Designing an antibody Fv against the sulfur carrier protein ThiS

ThiS is a small bacterial protein that carries sulfur for thiamine biosynthesis. The binder is an antibody Fv, made of a heavy variable domain (VH) and a light one (VL).

Target sequence: MIAIKVNQEDHHILENITLQEFVENLKIQTNGIAIAINNTVVKKTDWSSRLLQNNDDILIIKSTQGG

Starting design: VH: QVQLVQSGAELKKPGASVKLSCKASGYIFTDNAISWVKQATGQGLEWIGEIIPFFDKAYYNEKFKGRATLTADKSTSTAYMELRSLRSEDSAVYFCARIDLILGMDIWGTGTTVTVSS VL: DIQMTQSPSSLSASVGDRVTITCKASDHIDGLLAWYQQKPGQAPRLLISGASSLLTGVPSRFSGSGTGKDYTLTISSLQPEDFATYYCQQSYGSPWTFGGGTKVEIK

Modelled complex:
Amino acid sequence: MIAIKVNQEDHHILENITLQEFVENLKIQTNGIAIAINNTVVKKTDWSSRLLQNNDDILIIKSTQGG
Amino acid sequence: QVQLVQSGAELKKPGASVKLSCKASGYIFTDNAISWVKQATGQGLEWIGEIIPFFDKAYYNEKFKGRATLTADKSTSTAYMELRSLRSEDSAVYFCARIDLILGMDIWGTGTTVTVSS
Amino acid sequence: DIQMTQSPSSLSASVGDRVTITCKASDHIDGLLAWYQQKPGQAPRLLISGASSLLTGVPSRFSGSGTGKDYTLTISSLQPEDFATYYCQQSYGSPWTFGGGTKVEIK
Repeated sequence: MIAIKVNQEDHHILENITLQEFVENLKIQTNGIAIAINNTVVKKTDWSSRLLQNNDDILIIKSTQGG
Repeated sequence: QVQLVQSGAELKKPGASVKLSCKASGYIFTDNAISWVKQATGQGLEWIGEIIPFFDKAYYNEKFKGRATLTADKSTSTAYMELRSLRSEDSAVYFCARIDLILGMDIWGTGTTVTVSS
Repeated sequence: DIQMTQSPSSLSASVGDRVTITCKASDHIDGLLAWYQQKPGQAPRLLISGASSLLTGVPSRFSGSGTGKDYTLTISSLQPEDFATYYCQQSYGSPWTFGGGTKVEIK
């Protein structure tokens, strides 16, 4: 288990989860969202290769263009 | 409580510019984008664009691109919309609205009336 | 741009009536549709997000449904405070676009 923060709320998740997998489990529409991890934008093309790490601070913002 | 407080009514002549403000309180300003929406008198709603304060990035409806500029000041938690080269058809109420991740435009300002007359 | 065609543009109804307002998108929007209520001199109020999800504090007489391009707002038993203009809005594609509105008037 690792601890992460998503939109100011604490979450505990399994290790070796990608950003893509995490977002899919949220059951939200991914068209029109932007994501930053630790204050840095993660492009949608990088979601499947970005492994979530302990203490990652994730911000998900609704946007018309996506991140 | 979450609020968006908008600046007061504006009376402008054709060709002038106007800069409207939208001050946010009651939430973390950089957590959300802010939309701007136009409503001409007795008419429907038209989306102008959005500002994302966290990324300092704006996106525009193509109809308004080139005349509208959306900005944000993180230090005062205030979003701005500047509209240049005003015409009579720009006379409208302009709303700002917070964009919630799940709900969409969930919190709206009370609007700013802009009147453009010769 | 995704066009939102809302019908009817206006209707007259009595307190207690069932009211149905429709909204058709020019392309599939995957349920990314919101409904707003607006009274004169006020900002729009979000009633429903995601086609069918009622916001907290919105009376249960309001409901939304639809898939693909075709969406419906229903007021099961119209109350005096429901006389307003209603708008749909899609958030699937940029620019976000609104329906033309439906004015609900007292008969």

The site on ThiS combines a largely hydrophobic strand surface (Val6, Ala34, Ala36 and Leu59 through Lys62) with mostly polar loops, including Asn7, Gln8, Gln29, Asn31 and the tail from Ser63 onward. Numbering is sequential along each chain, and residues marked VH or VL belong to the binder. Each design is compared with the best so far, called the template. All structures and effects described here are a model's predictions, and none has been verified by experiment.

1. Q: What happens when the starting design receives VH p.Asp31His in CDR-H1 and VH p.Tyr59Asn in CDR-H2? A: The pair is favored by the calculation, and this design becomes the template. VH Asp31 hydrogen-bonds to the target's Gln8, whereas histidine lies against both Gln8 and Leu59. A ring may suit this partly hydrophobic spot better than a carboxylate. VH Asn59 keeps the tyrosine's contact with target Gln65. Elsewhere, VH Phe55 gains target Ile61, VH Glu50 loses its hydrogen bond to target Ser63, and VL Trp96 leaves target Lys62. The two substitutions' contributions cannot be separated.

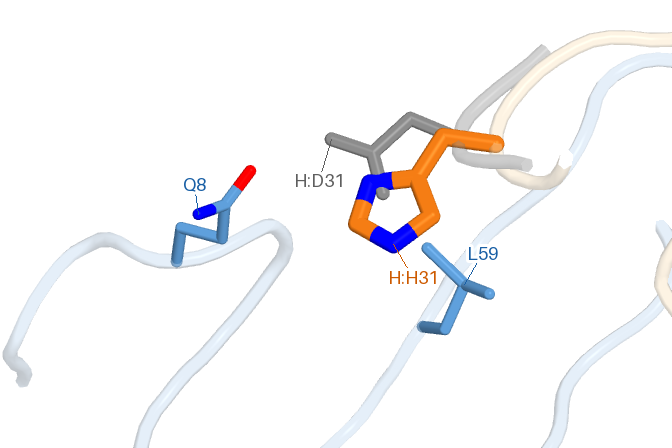
VH p.Asp31His beside target Gln8 and Leu59, with the old side chain in gray, the new one in orange and target residues in blue. Dashes in these pictures mark polar contacts in a single prediction; the description keeps to bonds found in a majority of the models.

2. Q: How does VL p.Tyr92Glu in CDR-L3 fare? A: It is computed to be about neutral, so the template stays. Both residues hydrogen-bond to the target's Asn31 through their own backbone, which probably explains why such different side chains serve equally well.

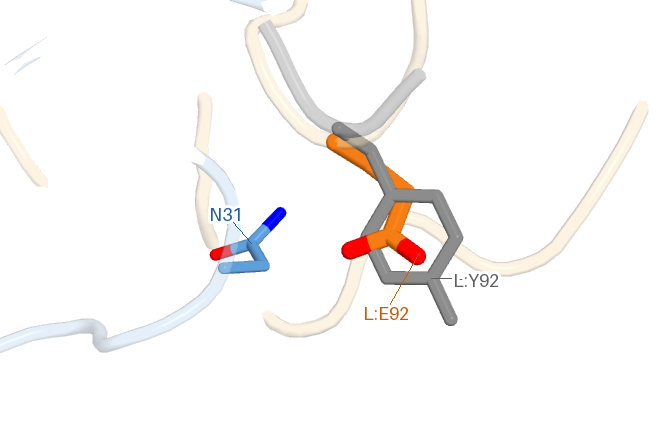
VL p.Tyr92Glu beside target Asn31.

3. Q: What follows from VH p.His31Phe in CDR-H1 together with VH p.Leu101Asp in CDR-H3? A: The design is much less likely to bind, by the model, and is dropped. No reliable binding arrangement emerges. In the template, VH His31 touches target Gln8 and Leu59, while VH Leu101 rests against target Ile28, Ile60 and Lys62. Placing a charge beside those isoleucines is plausibly costly, but the phenylalanine could also be responsible.

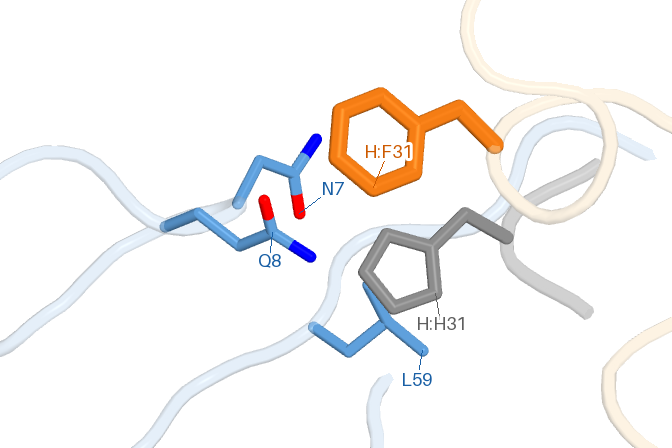
VH p.His31Phe with target Asn7, Gln8 and Leu59.

4. Q: What does VL p.Leu32Asn in CDR-L1 do? A: The calculation shows no real preference, and the template is unchanged. Leucine leans on the target's Gln29, which asparagine only grazes, while VL Trp96 regains target Lys62. This polar part of the site does not seem to require a hydrophobic partner.

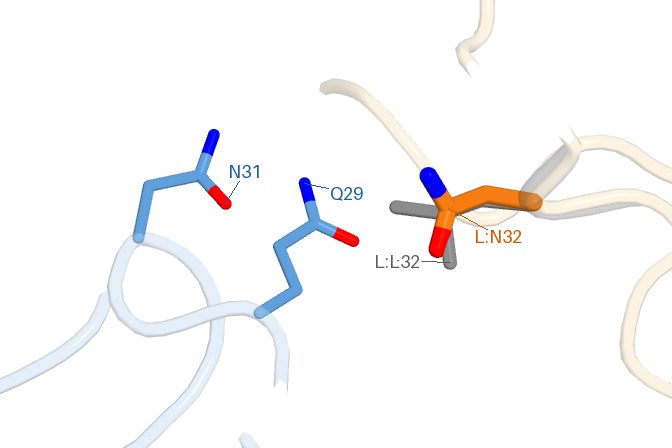
VL p.Leu32Asn near target Gln29 and Asn31.

5. Q: What is the effect of VH p.Phe54Trp in CDR-H2? A: It is strongly disfavored by the calculation and is not kept. Tryptophan touches the same target residues as phenylalanine: Ala36, Asn39, Leu59 and Ile61. The neighboring VH Phe55 loses target Ala36, but that hardly explains so large a drop. The bigger ring may simply fit this surface poorly.

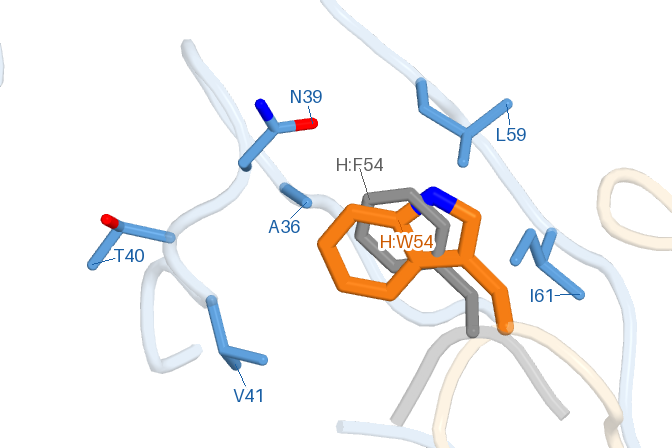
VH p.Phe54Trp among target Ala36, Asn39, Leu59 and Ile61.

6. Q: How does the model respond to VH p.Leu101Tyr in CDR-H3? A: The substitution is expected to help, and it enters the template. Like leucine, tyrosine contacts the target's Ile28 and Ile60, but it exchanges Lys62 for Asn7. A long aromatic side chain with a polar tip plausibly suits a hydrophobic patch with a polar rim. The gain comes even though VH Ile52 loses target Ile61 and VH Phe55 loses target Ala36.

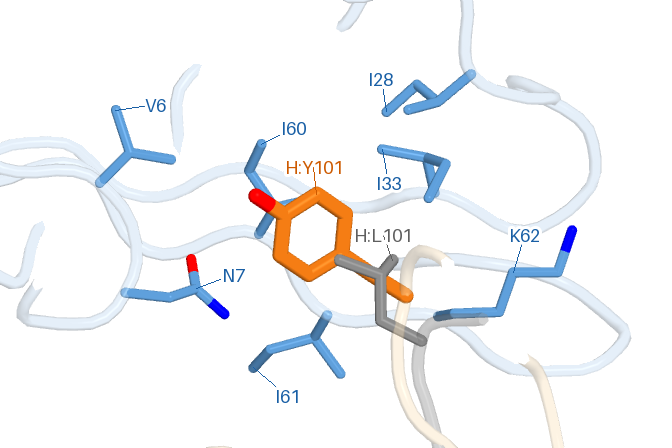
VH p.Leu101Tyr with target Asn7, Ile28, Ile60 and Lys62.

7. Q: What comes of VH p.Ile52His in CDR-H2? A: It is computed to be highly unfavorable, so isoleucine stays. VH Ile52 sits against the target's Ser63, where the tail leaves the strand. With histidine, the model cannot place the Fv with confidence. The position may need the shape of a compact aliphatic side chain, which a flat, polar ring cannot supply.

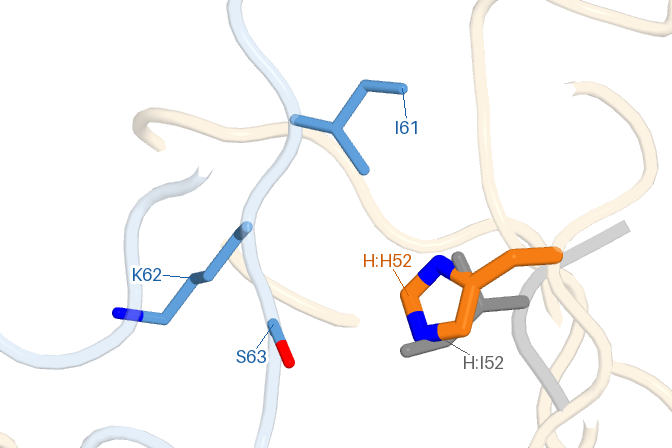
VH p.Ile52His near target Ile61, Lys62 and Ser63.

8. Q: What does the calculation make of VH p.Phe55Arg in CDR-H2? A: This design is far less likely to bind, by the model, and is set aside. Phenylalanine covers the target's Ala34 and Val41, whereas the arginine design has no dependable docked structure. These nonpolar residues offer nothing to compensate a positive charge, and a flexible chain probably covers them less well than a ring.

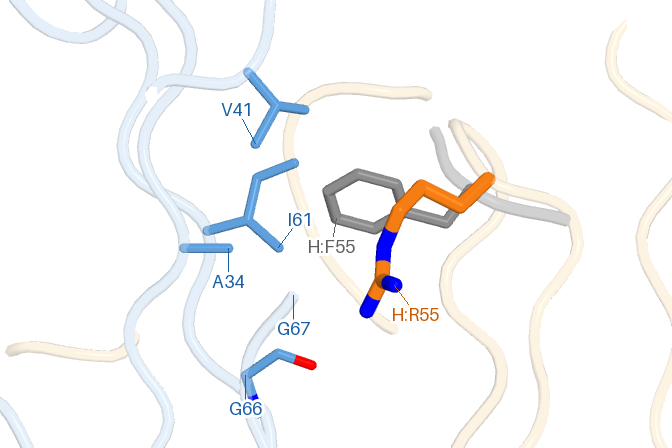
VH p.Phe55Arg laid onto the template's pose, with target Ala34, Val41, Ile61 and Gly67.

9. Q: What happens with VH p.Glu50Gln and VH p.Asn59Glu, both in CDR-H2? A: Together they are expected to hurt badly, and neither is kept. VH Glu50 nestles against the target's Ser63 and Thr64, hydrogen-bonding to both the backbone and side chain of Thr64. Glutamine only skims Lys62, Ser63 and Thr64. VH Glu59 keeps the contact with target Gln65 and takes over the hydrogen bonds to Thr64. Those bonds alone therefore seem insufficient, and the carboxylate's location may matter, though neither substitution is tested alone.

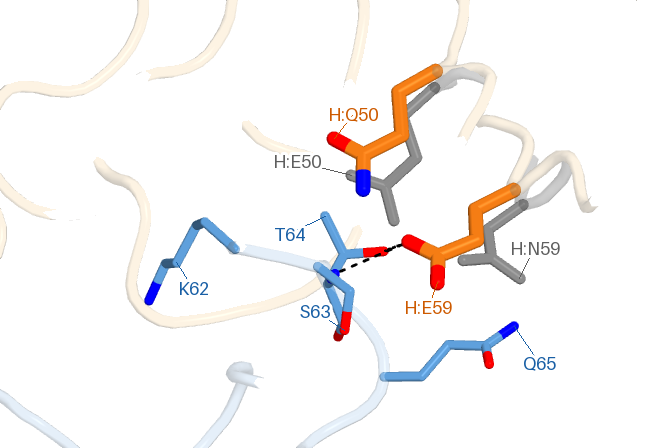
VH p.Glu50Gln and VH p.Asn59Glu along target Lys62, Ser63, Thr64 and Gln65.

10. Q: How does VH p.Ile99Asp in CDR-H3 fare alongside VL p.Leu32Ser in CDR-L1? A: The calculation heavily disfavors the pair, and the template stands. VH Ile99 normally contacts target Lys62 and VL Leu32 contacts target Gln29, but this design yields no trustworthy complex. Aspartate might seem a natural partner for lysine, yet lysine also has a long hydrocarbon stem that isoleucine can cover. The earlier tolerance of asparagine at VL 32 casts suspicion on the aspartate without clearing the serine.

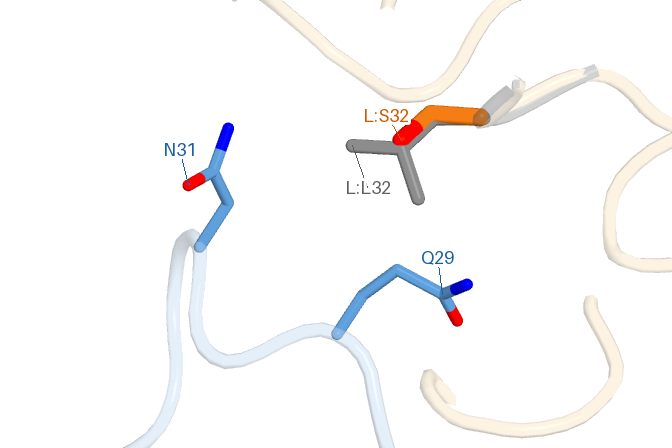
VL p.Leu32Ser laid onto the template's pose, near target Gln29 and Asn31.

11. Q: What does VL p.Leu32Tyr in CDR-L1 bring? A: By the model, binding becomes much less likely, so leucine remains. The template's contact with target Gln29 has no clear replacement, because the Fv's placement becomes uncertain. Since both leucine and asparagine are accepted here, tyrosine's bulk is a likelier cause than its polarity.

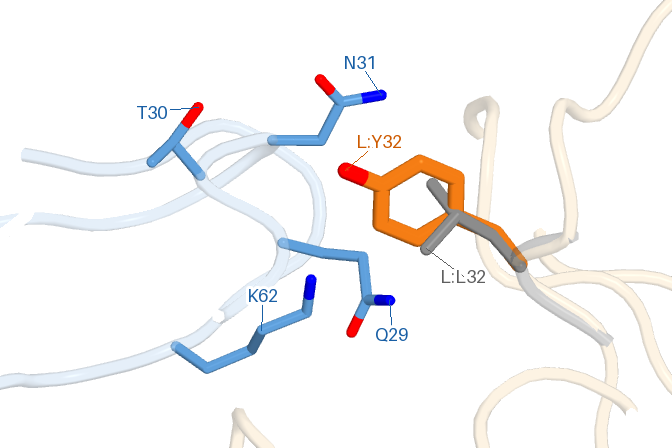
VL p.Leu32Tyr laid onto the template's pose, with target Gln29, Thr30, Asn31 and Lys62.

12. Q: What results from VH p.Phe54Gly in CDR-H2 combined with VL p.Tyr92Glu in CDR-L3? A: The combination is computed to be very unfavorable and is discarded. VH Phe54 spans the target's Ala36, Leu59 and Ile61, while glycine makes no lasting contact. VL Glu92 loses the backbone hydrogen bond to target Asn31 and only brushes it and Gln29, although VL Ser94 gains target Thr64. The glutamate alone was neutral on an earlier template, so uncovering the hydrophobic strands is the likelier cause.

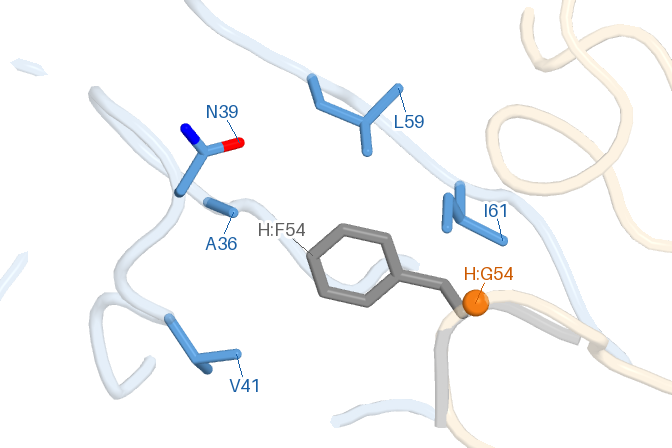
VH p.Phe54Gly facing target Ala36, Leu59 and Ile61.

13. Q: How does VL p.Leu32His in CDR-L1 compare? A: It is expected neither to help nor to hurt appreciably, and is not adopted. Histidine keeps leucine's contact with target Gln29 and adds a hydrogen bond to target Asn31, while the backbone of VL Gly31 bonds to Gln29. The new bonds may merely replace ones these polar groups would make with water.

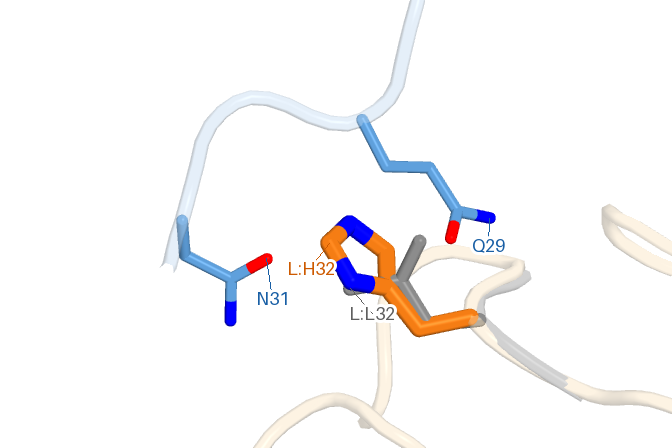
VL p.Leu32His beside target Gln29 and Asn31.

14. Q: What is the effect of VH p.Ala33Pro in CDR-H1 with VH p.Phe55Leu in CDR-H2? A: This pair is disfavored by the calculation, leaving the template as it is. Proline settles against the target's Ile61, which alanine only skirts. Leucine, however, loses phenylalanine's contact with target Ala34 and scarcely reaches Val41. Hydrophobicity without the ring's reach may be inadequate, though proline could also strain its own loop.

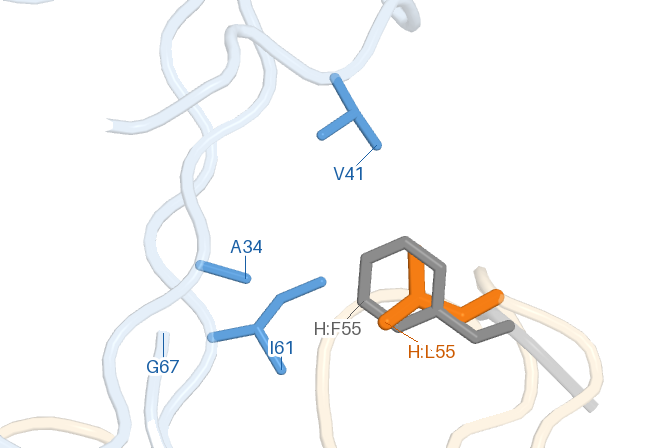
VH p.Phe55Leu with target Ala34, Val41, Ile61 and Gly67.

15. Q: What does VH p.Ile28Thr in CDR-H1 change? A: It is expected to hurt, so isoleucine is retained. VH Ile28 lies along the target's Gln8, whereas the shorter threonine makes only glancing contact. Even a polar target residue can apparently benefit from a nonpolar neighbor long enough to reach it.

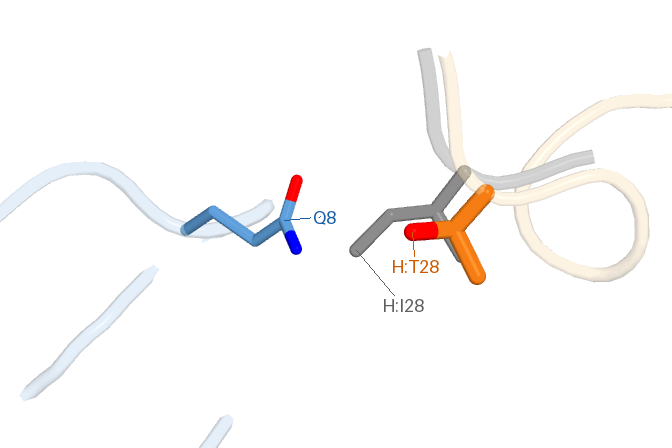
VH p.Ile28Thr beside target Gln8.

16. Q: What follows from VL p.Leu32Asn in CDR-L1 together with VL p.Ser94Gly in CDR-L3? A: The design is more likely to bind, by the model, and becomes the template. Asparagine maintains leucine's contact with target Gln29. Serine lightly brushes target Thr64 and Gln65, and glycine brushes only Thr64, so the contacts do not explain the gain. Asparagine alone was neutral on an earlier template, which hints that glycine's flexibility or the combination matters, but glycine is not tested alone.

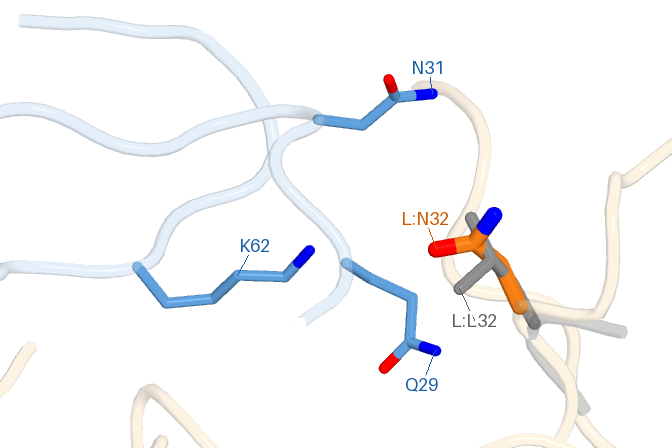
VL p.Leu32Asn with target Gln29, Asn31 and Lys62.

17. Q: What happens with VH p.Ile52Leu in CDR-H2 and VH p.Tyr101Val in CDR-H3? A: They are strongly disfavored by the calculation, and the template stays. Leucine preserves isoleucine's contact with target Ser63. Valine keeps target Ile60 and picks up Lys62, but loses tyrosine's contacts with Asn7 and Ile28. New contacts from VH Phe54 to target Asn39 and VH Phe55 to target Ile61 do not compensate. Valine is probably too short, although altered branching at VH 52 may contribute.

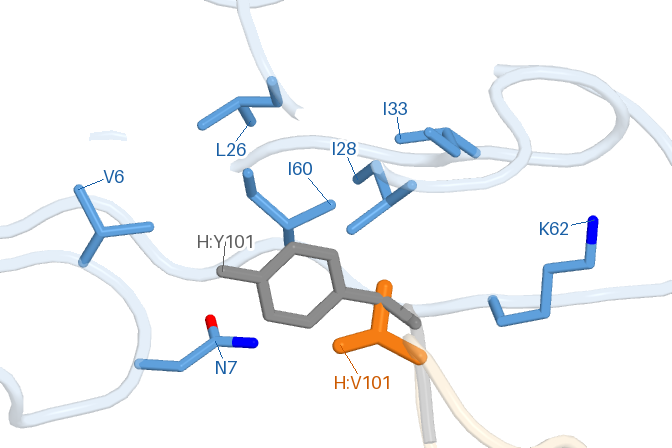
VH p.Tyr101Val with target Asn7, Ile28, Ile60 and Lys62.

The best design overall is design 16, which carries VH p.Asp31His, VH p.Tyr59Asn, VH p.Leu101Tyr, VL p.Leu32Asn and VL p.Ser94Gly. The calculation favors it strongly over the starting design and predicts its interface with confidence.

Final design: VH: QVQLVQSGAELKKPGASVKLSCKASGYIFTHNAISWVKQATGQGLEWIGEIIPFFDKANYNEKFKGRATLTADKSTSTAYMELRSLRSEDSAVYFCARIDYILGMDIWGTGTTVTVSS VL: DIQMTQSPSSLSASVGDRVTITCKASDHIDGNLAWYQQKPGQAPRLLISGASSLLTGVPSRFSGSGTGKDYTLTISSLQPEDFATYYCQQSYGGPWTFGGGTKVEIK

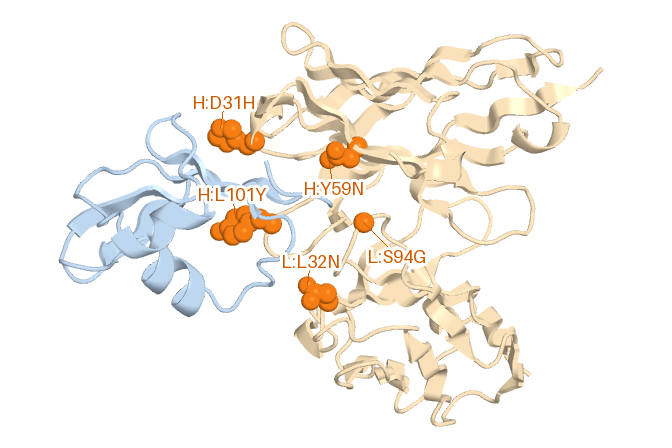
The whole final complex, with the target in pale blue, the binder in pale orange and side chains that differ from the start as orange spheres.

What does ThiS want from a binder? The predictions favor well-fitted aromatic cover of its hydrophobic surface: VH Phe54 over target Ala36, Leu59 and Ile61, VH Phe55 over target Ala34 and Val41, and VH Tyr101 across target Ile28 and Ile60 to Asn7. They also favor isoleucines at VH 28, 52 and 99, against target Gln8, Ser63 and Lys62 respectively, with VH His31 bridging target Gln8 and Leu59.

Along the target's tail, the preferred arrangement has VH Glu50 hydrogen-bonding to Thr64, flanked by VH Trp47 and VL Trp96, with VH Asn59 beside Gln65 and glycine at VL 94. The edge at target Gln29 and Asn31 is more permissive. VL 32 accepts leucine, asparagine or histidine, and VL 92 hydrogen-bonds through its backbone.

The predictions argue against larger rings at VH 54 and VL 32, histidine at VH 52, arginine at VH 55 and shortening VH 28. Less certainly, because the substitutions came in pairs, they discourage aspartate at VH 99 or 101, moving the carboxylate from VH 50, and shrinking VH 54, 55 or 101. Throughout, they appear to reward fit more than additional hydrogen bonds.